# Questions Put to a Helical Binder of an IS110 Family Transposase

The target is an IS110 family transposase from the *Bacillus cereus* group; the binder is a 72-residue minibinder.

Target sequence: PIISVIHLISIWEVHTLETLHSHCAGLDVHQKEIVVCVYIGTSDTELTKEIRTFPTFTKHLFEMLQWLEELHITHLAMESTGIYWKPVFNILEDYFDITLEIHKELR

Starting binder, the first reference: QHHLRLTEEDEREIEEAIRTAHRETPQILARAARGGGRLSPRTIRRELRPAAVKTQLTIAVIIARRHRRLRQ

Predicted starting complex, target first:
Amino acid sequence: PIISVIHLISIWEVHTLETLHSHCAGLDVHQKEIVVCVYIGTSDTELTKEIRTFPTFTKHLFEMLQWLEELHITHLAMESTGIYWKPVFNILEDYFDITLEIHKELR
Amino acid sequence: QHHLRLTEEDEREIEEAIRTAHRETPQILARAARGGGRLSPRTIRRELRPAAVKTQLTIAVIIARRHRRLRQ
């Protein structure tokens, strides 16, 4: 069955670990676009989710940085294939605690 | 709230991330307790926070990836 992401996070907090950070962003980095999912907590029991897509040109990477800073993001994870993560990481690394998951390009 | 349907593969990946964090918990707490004594709830939360953040970040990436794939 399909379970909403917010529901899964809440279950995990209750049954395994107590506190999730509400100011986290996950990035799915590709050659021409980045999809960003952020979680913003409004209370201990509610998280809201916002998703945006950015082109990978430098102008748009700085727009993404500004948006993440406005949301007070502190921790960021980045999944990418190949080398597409490098320019994104270079711009963001001084601002956020970043975890990388890099995959080889596959068929 | 947004209605994003996860695939069975995405659900399994999320479950594995949660299971991994749960599996790591005793080891993390054992290390924290090696200096002695009981662990306060506040200390437990502090020691487990990196695993919690890692799990939340994994989920966020999966959701971002799913959103991209739905547009294709």
């Amino acid at each position: 069955p399909i379970i909403s992401v917010i529901h899964l996070i809440s279950i995990w907090e209750v049954h395994t670990l107590e506190t999730l950070h509400s100011h986290c962003a996950g990035l799915d980095v590709h050659q021409k676009e980045i999809v960003v999912c952020v979680y913003i907590g409004t209370s201990d029991t509610e998280l809201t989710k916002e998703i945006r897509t950015f082109p990978t040109f430098t102008k748009h990477l700085f727009e993404m940085l500004q948006w993440l800073e406005e949301l007070h993001i502190t921790h960021l994870a980045m999944e990418s294939t190949g080398i597409y993560w490098k320019p994104v990481f270079n711009i963001l690394e001084d601002y956020f605690d970043i975890t990388l998951e890099i995959h080889k390009e596959l068929r | 709230q947004h209605h994003l349907r996860l695939t069975e593969e995405d659900e399994r990946e999320i479950e594995e991330a949660i299971r991994t964090a749960h599996r790591e918990t005793p080891q993390i707490l054992a290390r924290a307790a090696r200096g002695g004594g009981r662990l306060s709830p506040r200390t437990i939360r502090r020691e487990l926070r990196p695993a919690a953040v890692k799990t939340q970040l994994t989920i966020a990436v999966i959701i971002a990836r799913r959103h991209r794939r739905l547009r294709q």

Every structure and every effect on binding described here is inferred by computation; none has been measured.

## Trial 1: isoleucine 63 to tyrosine, alanine 64 to valine

Problem: Two neighbors on the binder's helix 2 both grow, one gaining an aromatic ring. Is there room for them?

Solution: The modelled interface deteriorates sharply, and the reference stays. There, binder Ile63 packs against target Cys37 and Lys49, and binder Ala64 against target Val35. With both edits, the model finds no placement it trusts, so there are no new contacts to compare. Added bulk may be the trouble, though the pair doesn't show which residue matters more.

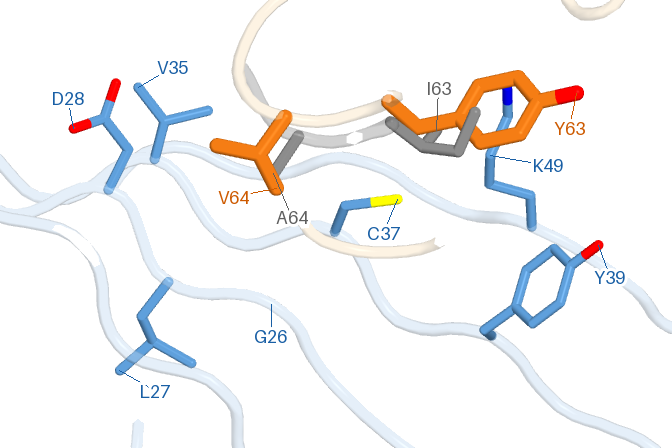
Isoleucine 63 to tyrosine and alanine 64 to valine, old side chains gray and new ones orange, near target residues Val35, Cys37 and Lys49 in blue. Dashes in these pictures mark polar contacts in a single prediction; the text counts only contacts that most of the models share.

## Trial 2: histidine 22 to alanine, glutamine 56 to glutamate

Problem: Helix 1 loses a ring, while on helix 2 a neutral polar side chain becomes a negative one of similar size. Does the interface notice?

Solution: It does: the predicted interface deteriorates, and the reference is kept. Binder His22 had no steady contact, and Ala22 only brushes target Trp12. Binder Gln56 packs on target Leu20 and hydrogen-bonds to the backbone of target His21; Glu56 still packs on Leu20 and His21 but loses that bond. The loss, with no new packing to offset it, may explain the result.

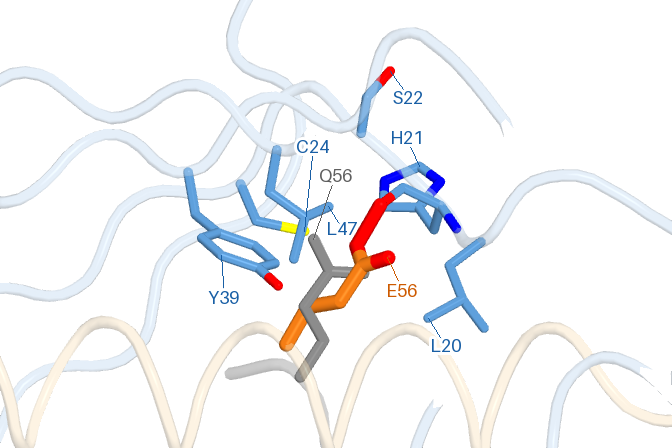
Glutamine 56 to glutamate, near target residues Leu20, His21 and Cys24.

## Trial 3: glutamine 56 to arginine, histidine 67 to arginine

Problem: Two positions on helix 2 each receive a long, positively charged side chain. Does the extra reach help?

Solution: The modelled interface deteriorates, so the reference is unchanged. Arg56 gives up Gln56's contacts with target Leu20 and His21 and packs on target Cys24 and Tyr39 instead. Position 67 packs on target Val35 and Ile51 before and after. A likely reason is that a full charge at position 56 is a poor match for largely nonpolar surroundings.

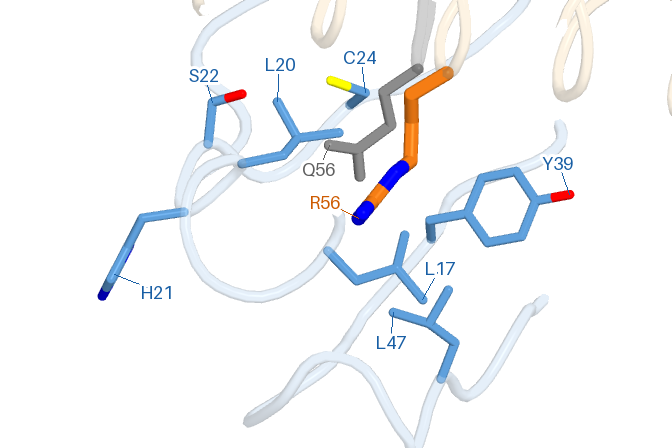
Glutamine 56 to arginine, near target residues Leu20, His21, Cys24 and Tyr39.

## Trial 4: isoleucine 18 to arginine, alanine 60 to glycine

Problem: Helix 1 swaps a greasy side chain for a charged one, and helix 2 gives up a methyl group. What happens to the fit?

Solution: The predicted interface deteriorates; the reference remains. Binder Ile18 trades its packing on target Trp12 for a salt bridge from Arg18 to target Glu18. Where Ala60 packs on target Tyr39, Gly60 makes only faint contact with Gly26, Cys37 and Tyr39. The binder also shifts: its Ala21 leaves Trp12, while its Leu29 and Arg45 reach target Ile9 and Leu20. Lost nonpolar packing probably outweighs the new salt bridge.

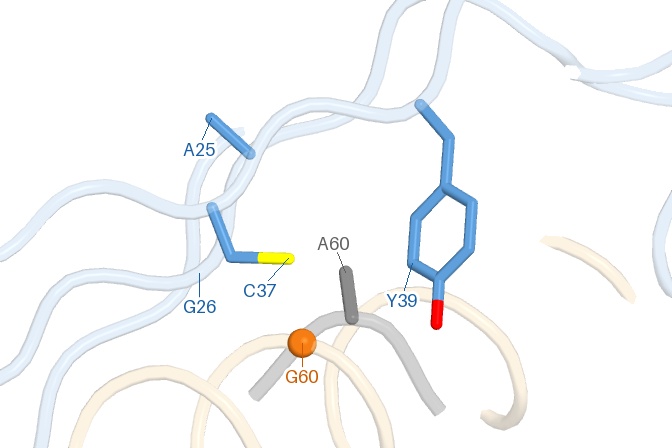
Alanine 60 to glycine, near target residues Gly26, Cys37 and Tyr39.

## Trial 5: valine 61 to alanine, arginine 65 to histidine

Problem: Two positions one helical turn apart on helix 2 both get smaller side chains. Can the interface spare the difference?

Solution: The modelled interface deteriorates sharply, leaving the reference in place. Binder Val61 packs on target Gly26 and Ala77, while Arg65 packs on target Asp28 and forms a salt bridge with Glu79. The edited pair has no dependable pose. Alanine offers less nonpolar surface than valine, a possible cause, but the two edits can't be separated.

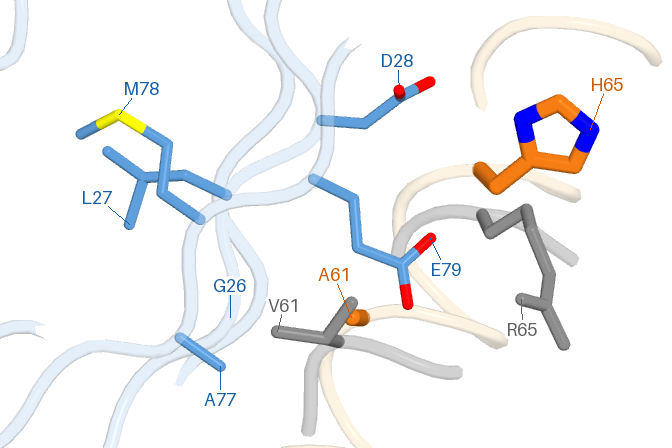
Valine 61 to alanine and arginine 65 to histidine, near target residues Gly26, Asp28, Ala77 and Glu79.

## Trial 6: arginine 45 to alanine, arginine 68 to lysine

Problem: On helix 2, one arginine loses its charge and another keeps it on a different side chain. How much does arginine itself matter?

Solution: A sharp deterioration of the predicted interface follows, and the reference stands. Arg45 makes only light contact with target Glu18 and Thr19. Arg68 does more, with a salt bridge to target Asp28 and packing on Asp28, His30 and Val35. The variant can't be placed reliably. Since lysine keeps the positive charge, the contacts don't explain so large a drop.

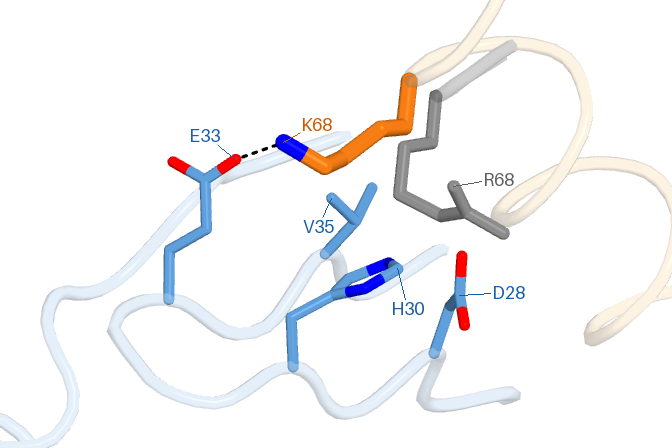
Arginine 68 to lysine, near target residues Asp28, His30, Glu33 and Val35.

## Trial 7: glutamate 11 to phenylalanine, leucine 48 to isoleucine

Problem: Helix 1 gains a large aromatic side chain, and helix 2 exchanges one nonpolar side chain for another. Is more greasy surface a benefit?

Solution: Here the modelled interface deteriorates, and the reference is retained. Glu11 only grazes target Pro1 and Ile2, whereas Phe11 packs on Pro1 and Ser4. Leu48 has no steady contact, and Ile48 touches target Thr16 lightly. Contact increases on paper, so the listed contacts don't account for the decline.

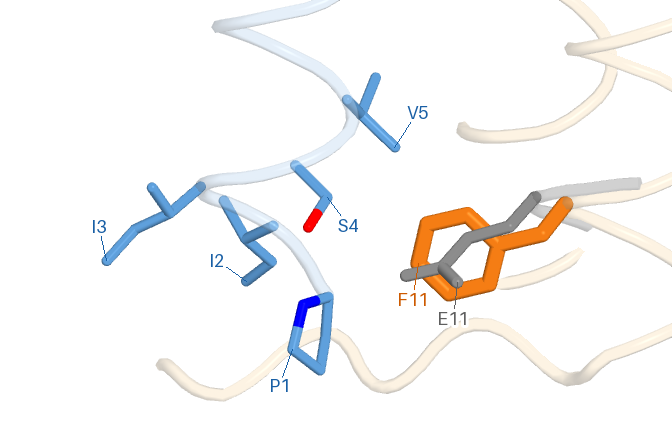
Glutamate 11 to phenylalanine, near target residues Pro1, Ile2 and Ser4.

## Trial 8: histidine 2 to aspartate, arginine 71 to lysine

Problem: The edits fall near the two ends of the binder, and the second preserves a positive charge. Is that enough?

Solution: The predicted interface holds steady, and without a gain the reference stays. Lys71 keeps Arg71's salt bridge with target Glu33 and adds a hydrogen bond to target Thr53. His2 and Asp2 both make only slight contact around target Lys49, and binder Ile14 newly packs on target Val5. Retaining the charge opposite Glu33 plausibly explains the tolerance.

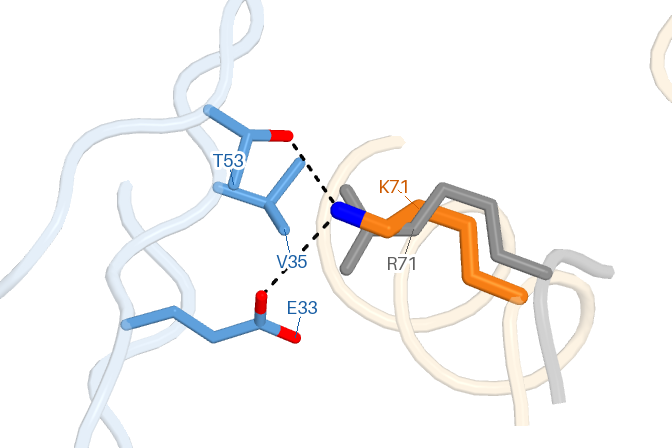
Arginine 71 to lysine, near target residues Glu33, Val35 and Thr53.

## Trial 9: alanine 52 to valine, alanine 64 to glutamine

Problem: Two alanines on helix 2 are enlarged, one with a nonpolar side chain and one with a polar one. Will either site accept it?

Solution: Together they make the modelled interface deteriorate sharply; the reference is untouched. Ala52 packs on target Trp12 and Leu17, and Ala64 on target Val35. No trustworthy pose emerges for the variant. A longer, polar side chain is an unlikely match for Val35, but the part played by Val52 is unknown.

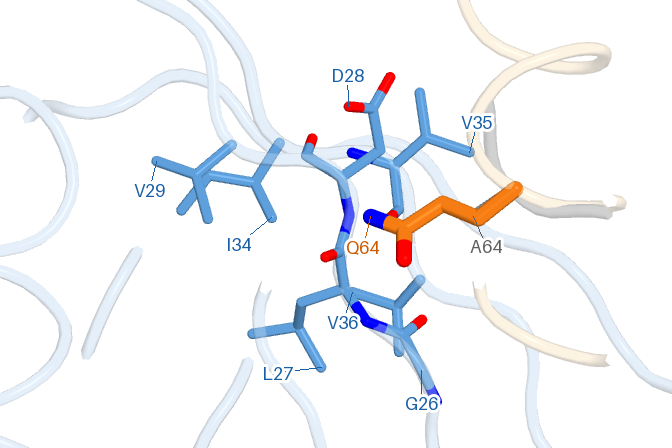
Alanine 64 to glutamine, with the variant laid onto the earlier design's pose, near target residues Asp28 and Val35.

## Trial 10: leucine 48 to valine, alanine 64 to phenylalanine

Problem: One nonpolar side chain on helix 2 shrinks while another becomes a full aromatic ring. Does the ring find a home?

Solution: Apparently not: the predicted interface deteriorates sharply, and the reference continues. Leu48 has no steady target contact to lose, whereas Ala64 sits against target Val35. Again the model can't settle on a pose. Phenylalanine may simply be too large here, an inference that the accompanying edit leaves unproven.

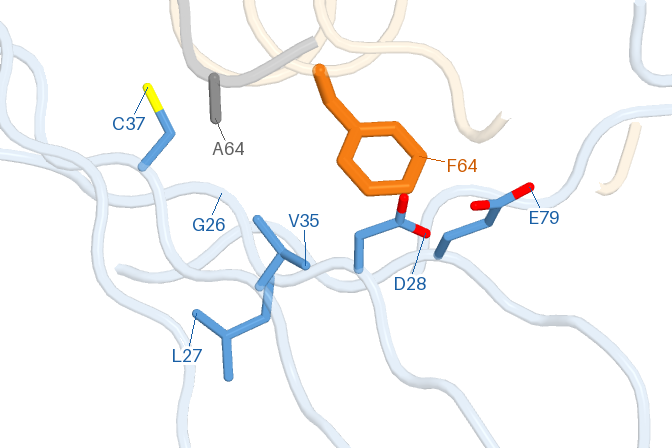
Alanine 64 to phenylalanine, near target residues Asp28, Val35 and Cys37.

## Trial 11: alanine 51 to valine, valine 53 to threonine

Problem: On helix 2, one small residue grows slightly and another swaps a methyl group for a hydroxyl. Do such modest edits register?

Solution: The modelled interface is essentially unchanged, so the reference isn't replaced. Ala51's faint touch on target Trp12 disappears. Val53 packs on target His21 and His75; Thr53 keeps only His75. Valine and threonine are similar in size, which may be why the site tolerates the exchange.

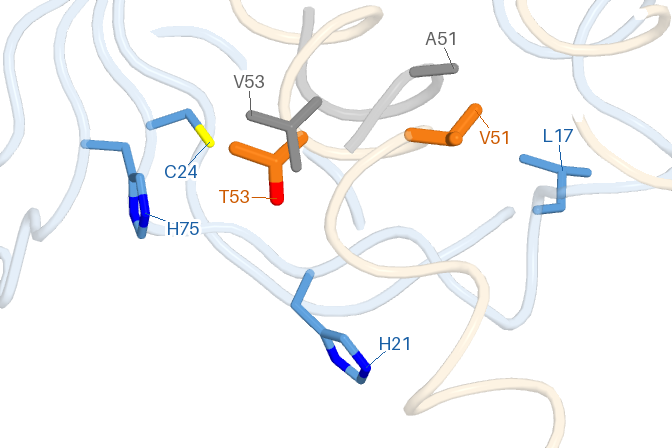
Alanine 51 to valine and valine 53 to threonine, near target residues His21 and His75.

## Trial 12: glutamine 56 to leucine, alanine 60 to glycine

Problem: One turn apart on helix 2, a polar side chain becomes nonpolar and an alanine is stripped to glycine. Which way does the balance tip?

Solution: The predicted interface deteriorates sharply, and the reference persists. It loses Gln56's packing on target Leu20, the hydrogen bond to the backbone of target His21, and Ala60's packing on target Tyr39. The variant has no convincing pose. Glycine's extra flexibility in a helix could contribute, but the trial can't say whether Leu56 is at fault.

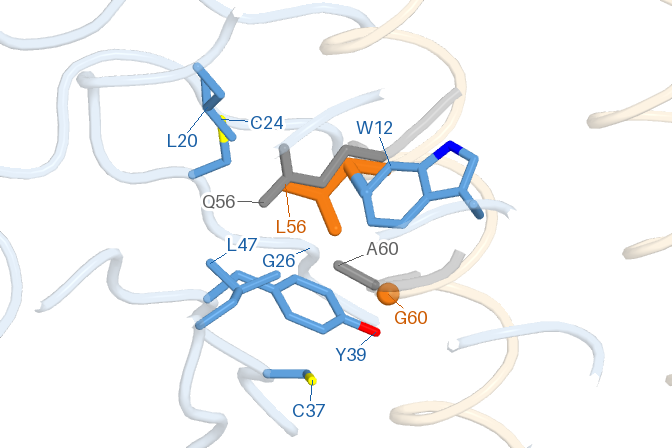
Glutamine 56 to leucine and alanine 60 to glycine, near target residues Leu20, Cys24 and Tyr39.

## Trial 13: arginine 45 to threonine, arginine 65 to tyrosine

Problem: Two positive charges leave helix 2, one for a small polar side chain and one for an aromatic. Can the interface do without them?

Solution: The modelled interface deteriorates sharply, and the reference carries on. Arg45 is only lightly engaged with target Glu18 and Thr19, but Arg65 packs on target Asp28 and pairs with Glu79. No pose can be relied on after the edits. Removing positive charge near these acidic target residues is a reasonable suspect.

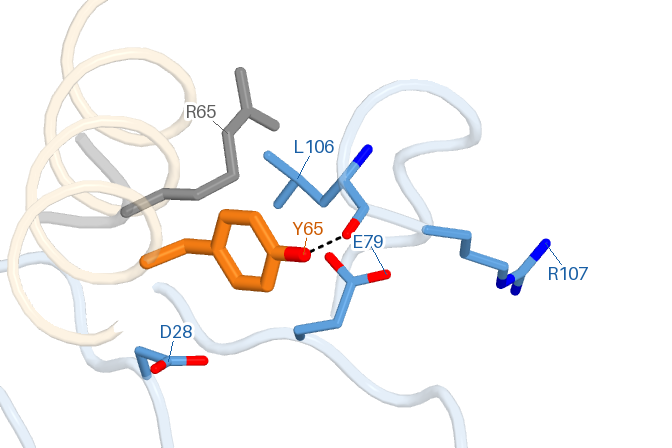
Arginine 65 to tyrosine, near target residues Asp28, Glu79, Leu106 and Arg107.

## Trial 14: glutamine 56 to isoleucine, arginine 65 to histidine

Problem: Helix 2 trades a polar side chain for a branched nonpolar one and an arginine for a histidine. Do the sites accept this pair?

Solution: The predicted interface improves, and both edits enter the reference. Ile56 exchanges Gln56's contacts at target Leu20 and His21 for packing on Cys24 and Tyr39. His65 gives up the salt bridge with target Glu79 but hydrogen-bonds to Asp28 and packs on Asp28, Leu106 and Arg107. Nearby, binder Ile59 reaches Tyr39, Ile62 reaches Leu106, and Arg69 hydrogen-bonds to the backbone of Arg107. An uncharged, nonpolar side chain plausibly suits the surface facing position 56, but the credit is shared.

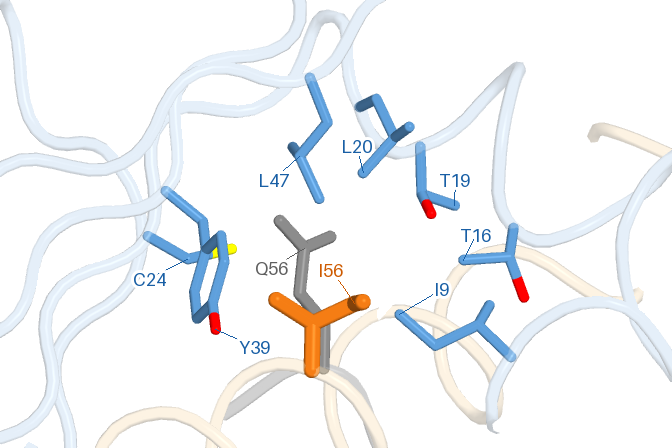
Glutamine 56 to isoleucine, near target residues Leu20, Cys24 and Tyr39.

## Trial 15: alanine 52 to tyrosine, isoleucine 63 to glutamate

Problem: In the updated reference, a small helix 2 residue becomes a large aromatic, and a nonpolar one becomes negatively charged. Gain or loss?

Solution: The modelled interface improves again, and the reference now includes both edits. Ala52 packs on target Trp12 and Thr19; Tyr52 covers Leu8, Ile11 and Trp12. Glu63 keeps Ile63's packing on target Cys37 and adds a salt bridge with Lys49. On helix 1, Glu15 and Ile18 now reach target Ile3, and Ile18 also Ser4, while Arg69 loses its contacts with target Arg107. Broader aromatic packing and a pair of opposite charges are likely contributors, not separable here.

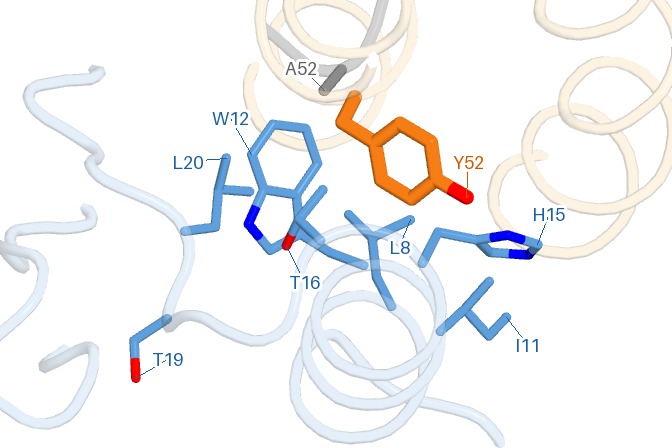
Alanine 52 to tyrosine, near target residues Leu8, Ile11, Trp12 and Thr19.

## Trial 16: alanine 33 to arginine, arginine 45 to histidine

Problem: One arginine appears at position 33 while another, on helix 2, becomes a histidine. Does the exchange balance?

Solution: It doesn't; the predicted interface deteriorates, and the reference holds. Position 33 has no steady target contact either way. Arg45 now packs on target Trp12, Thr16 and Glu18 and forms a salt bridge with Glu18, whereas His45 packs on Leu17 and Thr19 and hydrogen-bonds to Thr19. Binder Thr25 and Leu48 also lose target His15, and Arg49 loses Trp12. The missing salt bridge is a probable factor.

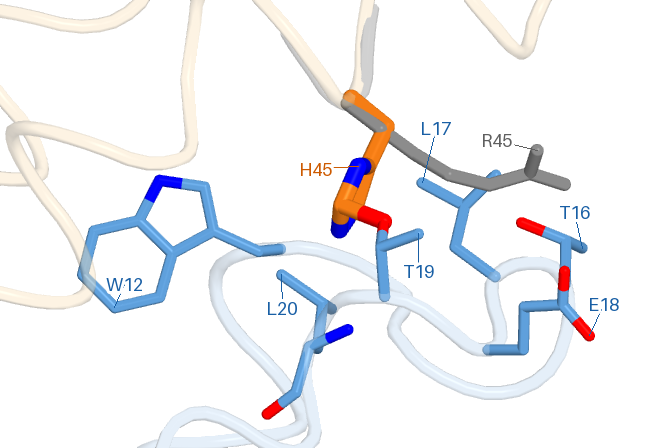
Arginine 45 to histidine, near target residues Trp12, Thr16, Glu18 and Thr19.

## Trial 17: alanine 33 to arginine, leucine 57 to alanine

Problem: The position 33 edit returns, now beside a helix 2 leucine cut back to alanine. How much does that leucine contribute?

Solution: The modelled interface deteriorates, and the reference is kept. Leu57 packs on target Cys24, His75, Leu76 and Ala77; Ala57 makes only faint contact with Cys24, Ala25, Gly26 and Ala77. Binder Val53, Ile56 and Thr58 pick up Cys24, Val5 and Glu101, but Glu15 and Ile18 lose Ile3, and Thr58 loses His103. Since Arg33 touches nothing steadily, the lost nonpolar packing at 57 is the likelier cause.

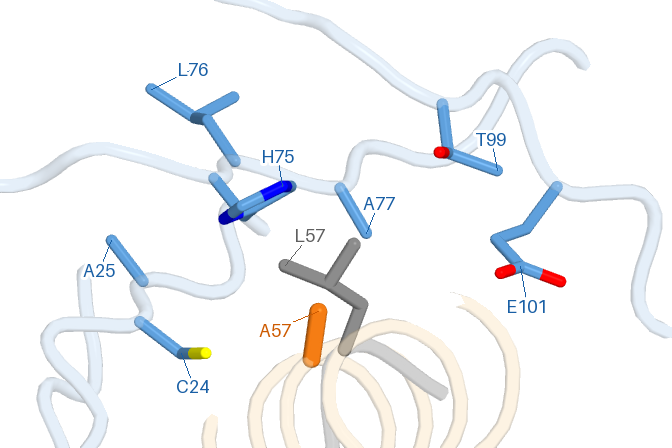
Leucine 57 to alanine, near target residues Cys24, His75, Leu76 and Ala77.

## Trial 18: histidine 22 to arginine, proline 41 to arginine

Problem: Two more positive charges arrive, one on helix 1 and one at the start of helix 2. Are they welcome?

Solution: The predicted interface deteriorates, and the reference stays as it is. His22 packs on target Ile11, but Arg22 only skims Leu8 and Ile11. Position 41 has no steady contact before or after. Binder Glu15 and Ile18 also lose Ile3, and Thr25 loses His15. A charged side chain is probably a poor partner for nonpolar Ile11.

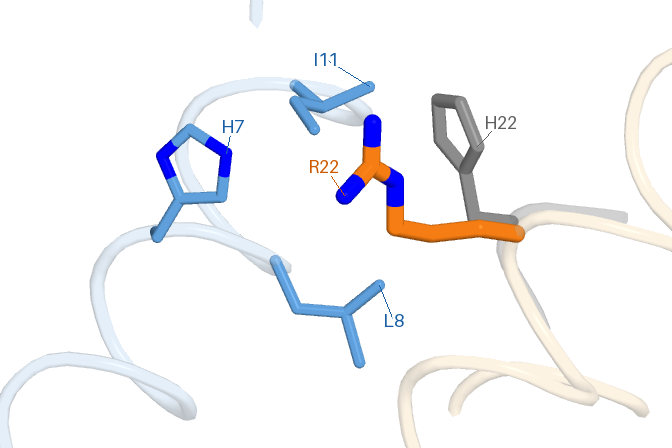
Histidine 22 to arginine, near target residues Leu8 and Ile11.

## The best design

The reference after the last trial is the overall best. It carries Tyr52, Ile56, Glu63 and His65, and its modelled interface improves greatly on the starting design's.

Final binder: QHHLRLTEEDEREIEEAIRTAHRETPQILARAARGGGRLSPRTIRRELRPAYVKTILTIAVIEAHRHRRLRQ

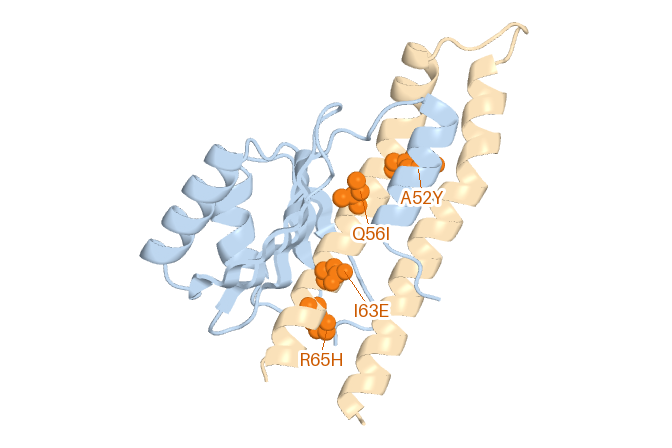
The whole final complex, with the target pale blue, the binder pale orange, and the side chains that differ from the start shown as orange spheres.

## What this target wants from a binder

The predictions favor a helix 2 that lays a nonpolar strip across the target and flanks it with well-placed charges. Leu57 is central, covering target Cys24, His75, Leu76 and Ala77, and trimming it appears costly. Val61 packs beside it on Gly26 and Ala77. At position 56, isoleucine sits in the best design, while glutamate and arginine appear in weaker ones; leucine was tried only alongside glycine 60, so it remains unsettled. At position 52, a tyrosine that spans Leu8, Ile11 and Trp12 is favored, though it arrived together with Glu63.

Charge should answer charge: Arg45 faces target Glu18, Arg68 faces Asp28, Glu63 faces Lys49, and a positive residue at 71 faces Glu33, where lysine serves about as well as arginine. At position 65, histidine works alongside Ile56 but not alongside Ala61, so its value seems to depend on its company.

Position 64 is best left as alanine: valine, glutamine and phenylalanine all coincide with sharp predicted losses, each with another edit present. Alanine also looks safer than glycine at 60. On helix 1, the predictions favor keeping Ile18 and His22 over arginine, again with some doubt because those edits came in pairs. Position 53 is more forgiving, accepting valine or threonine.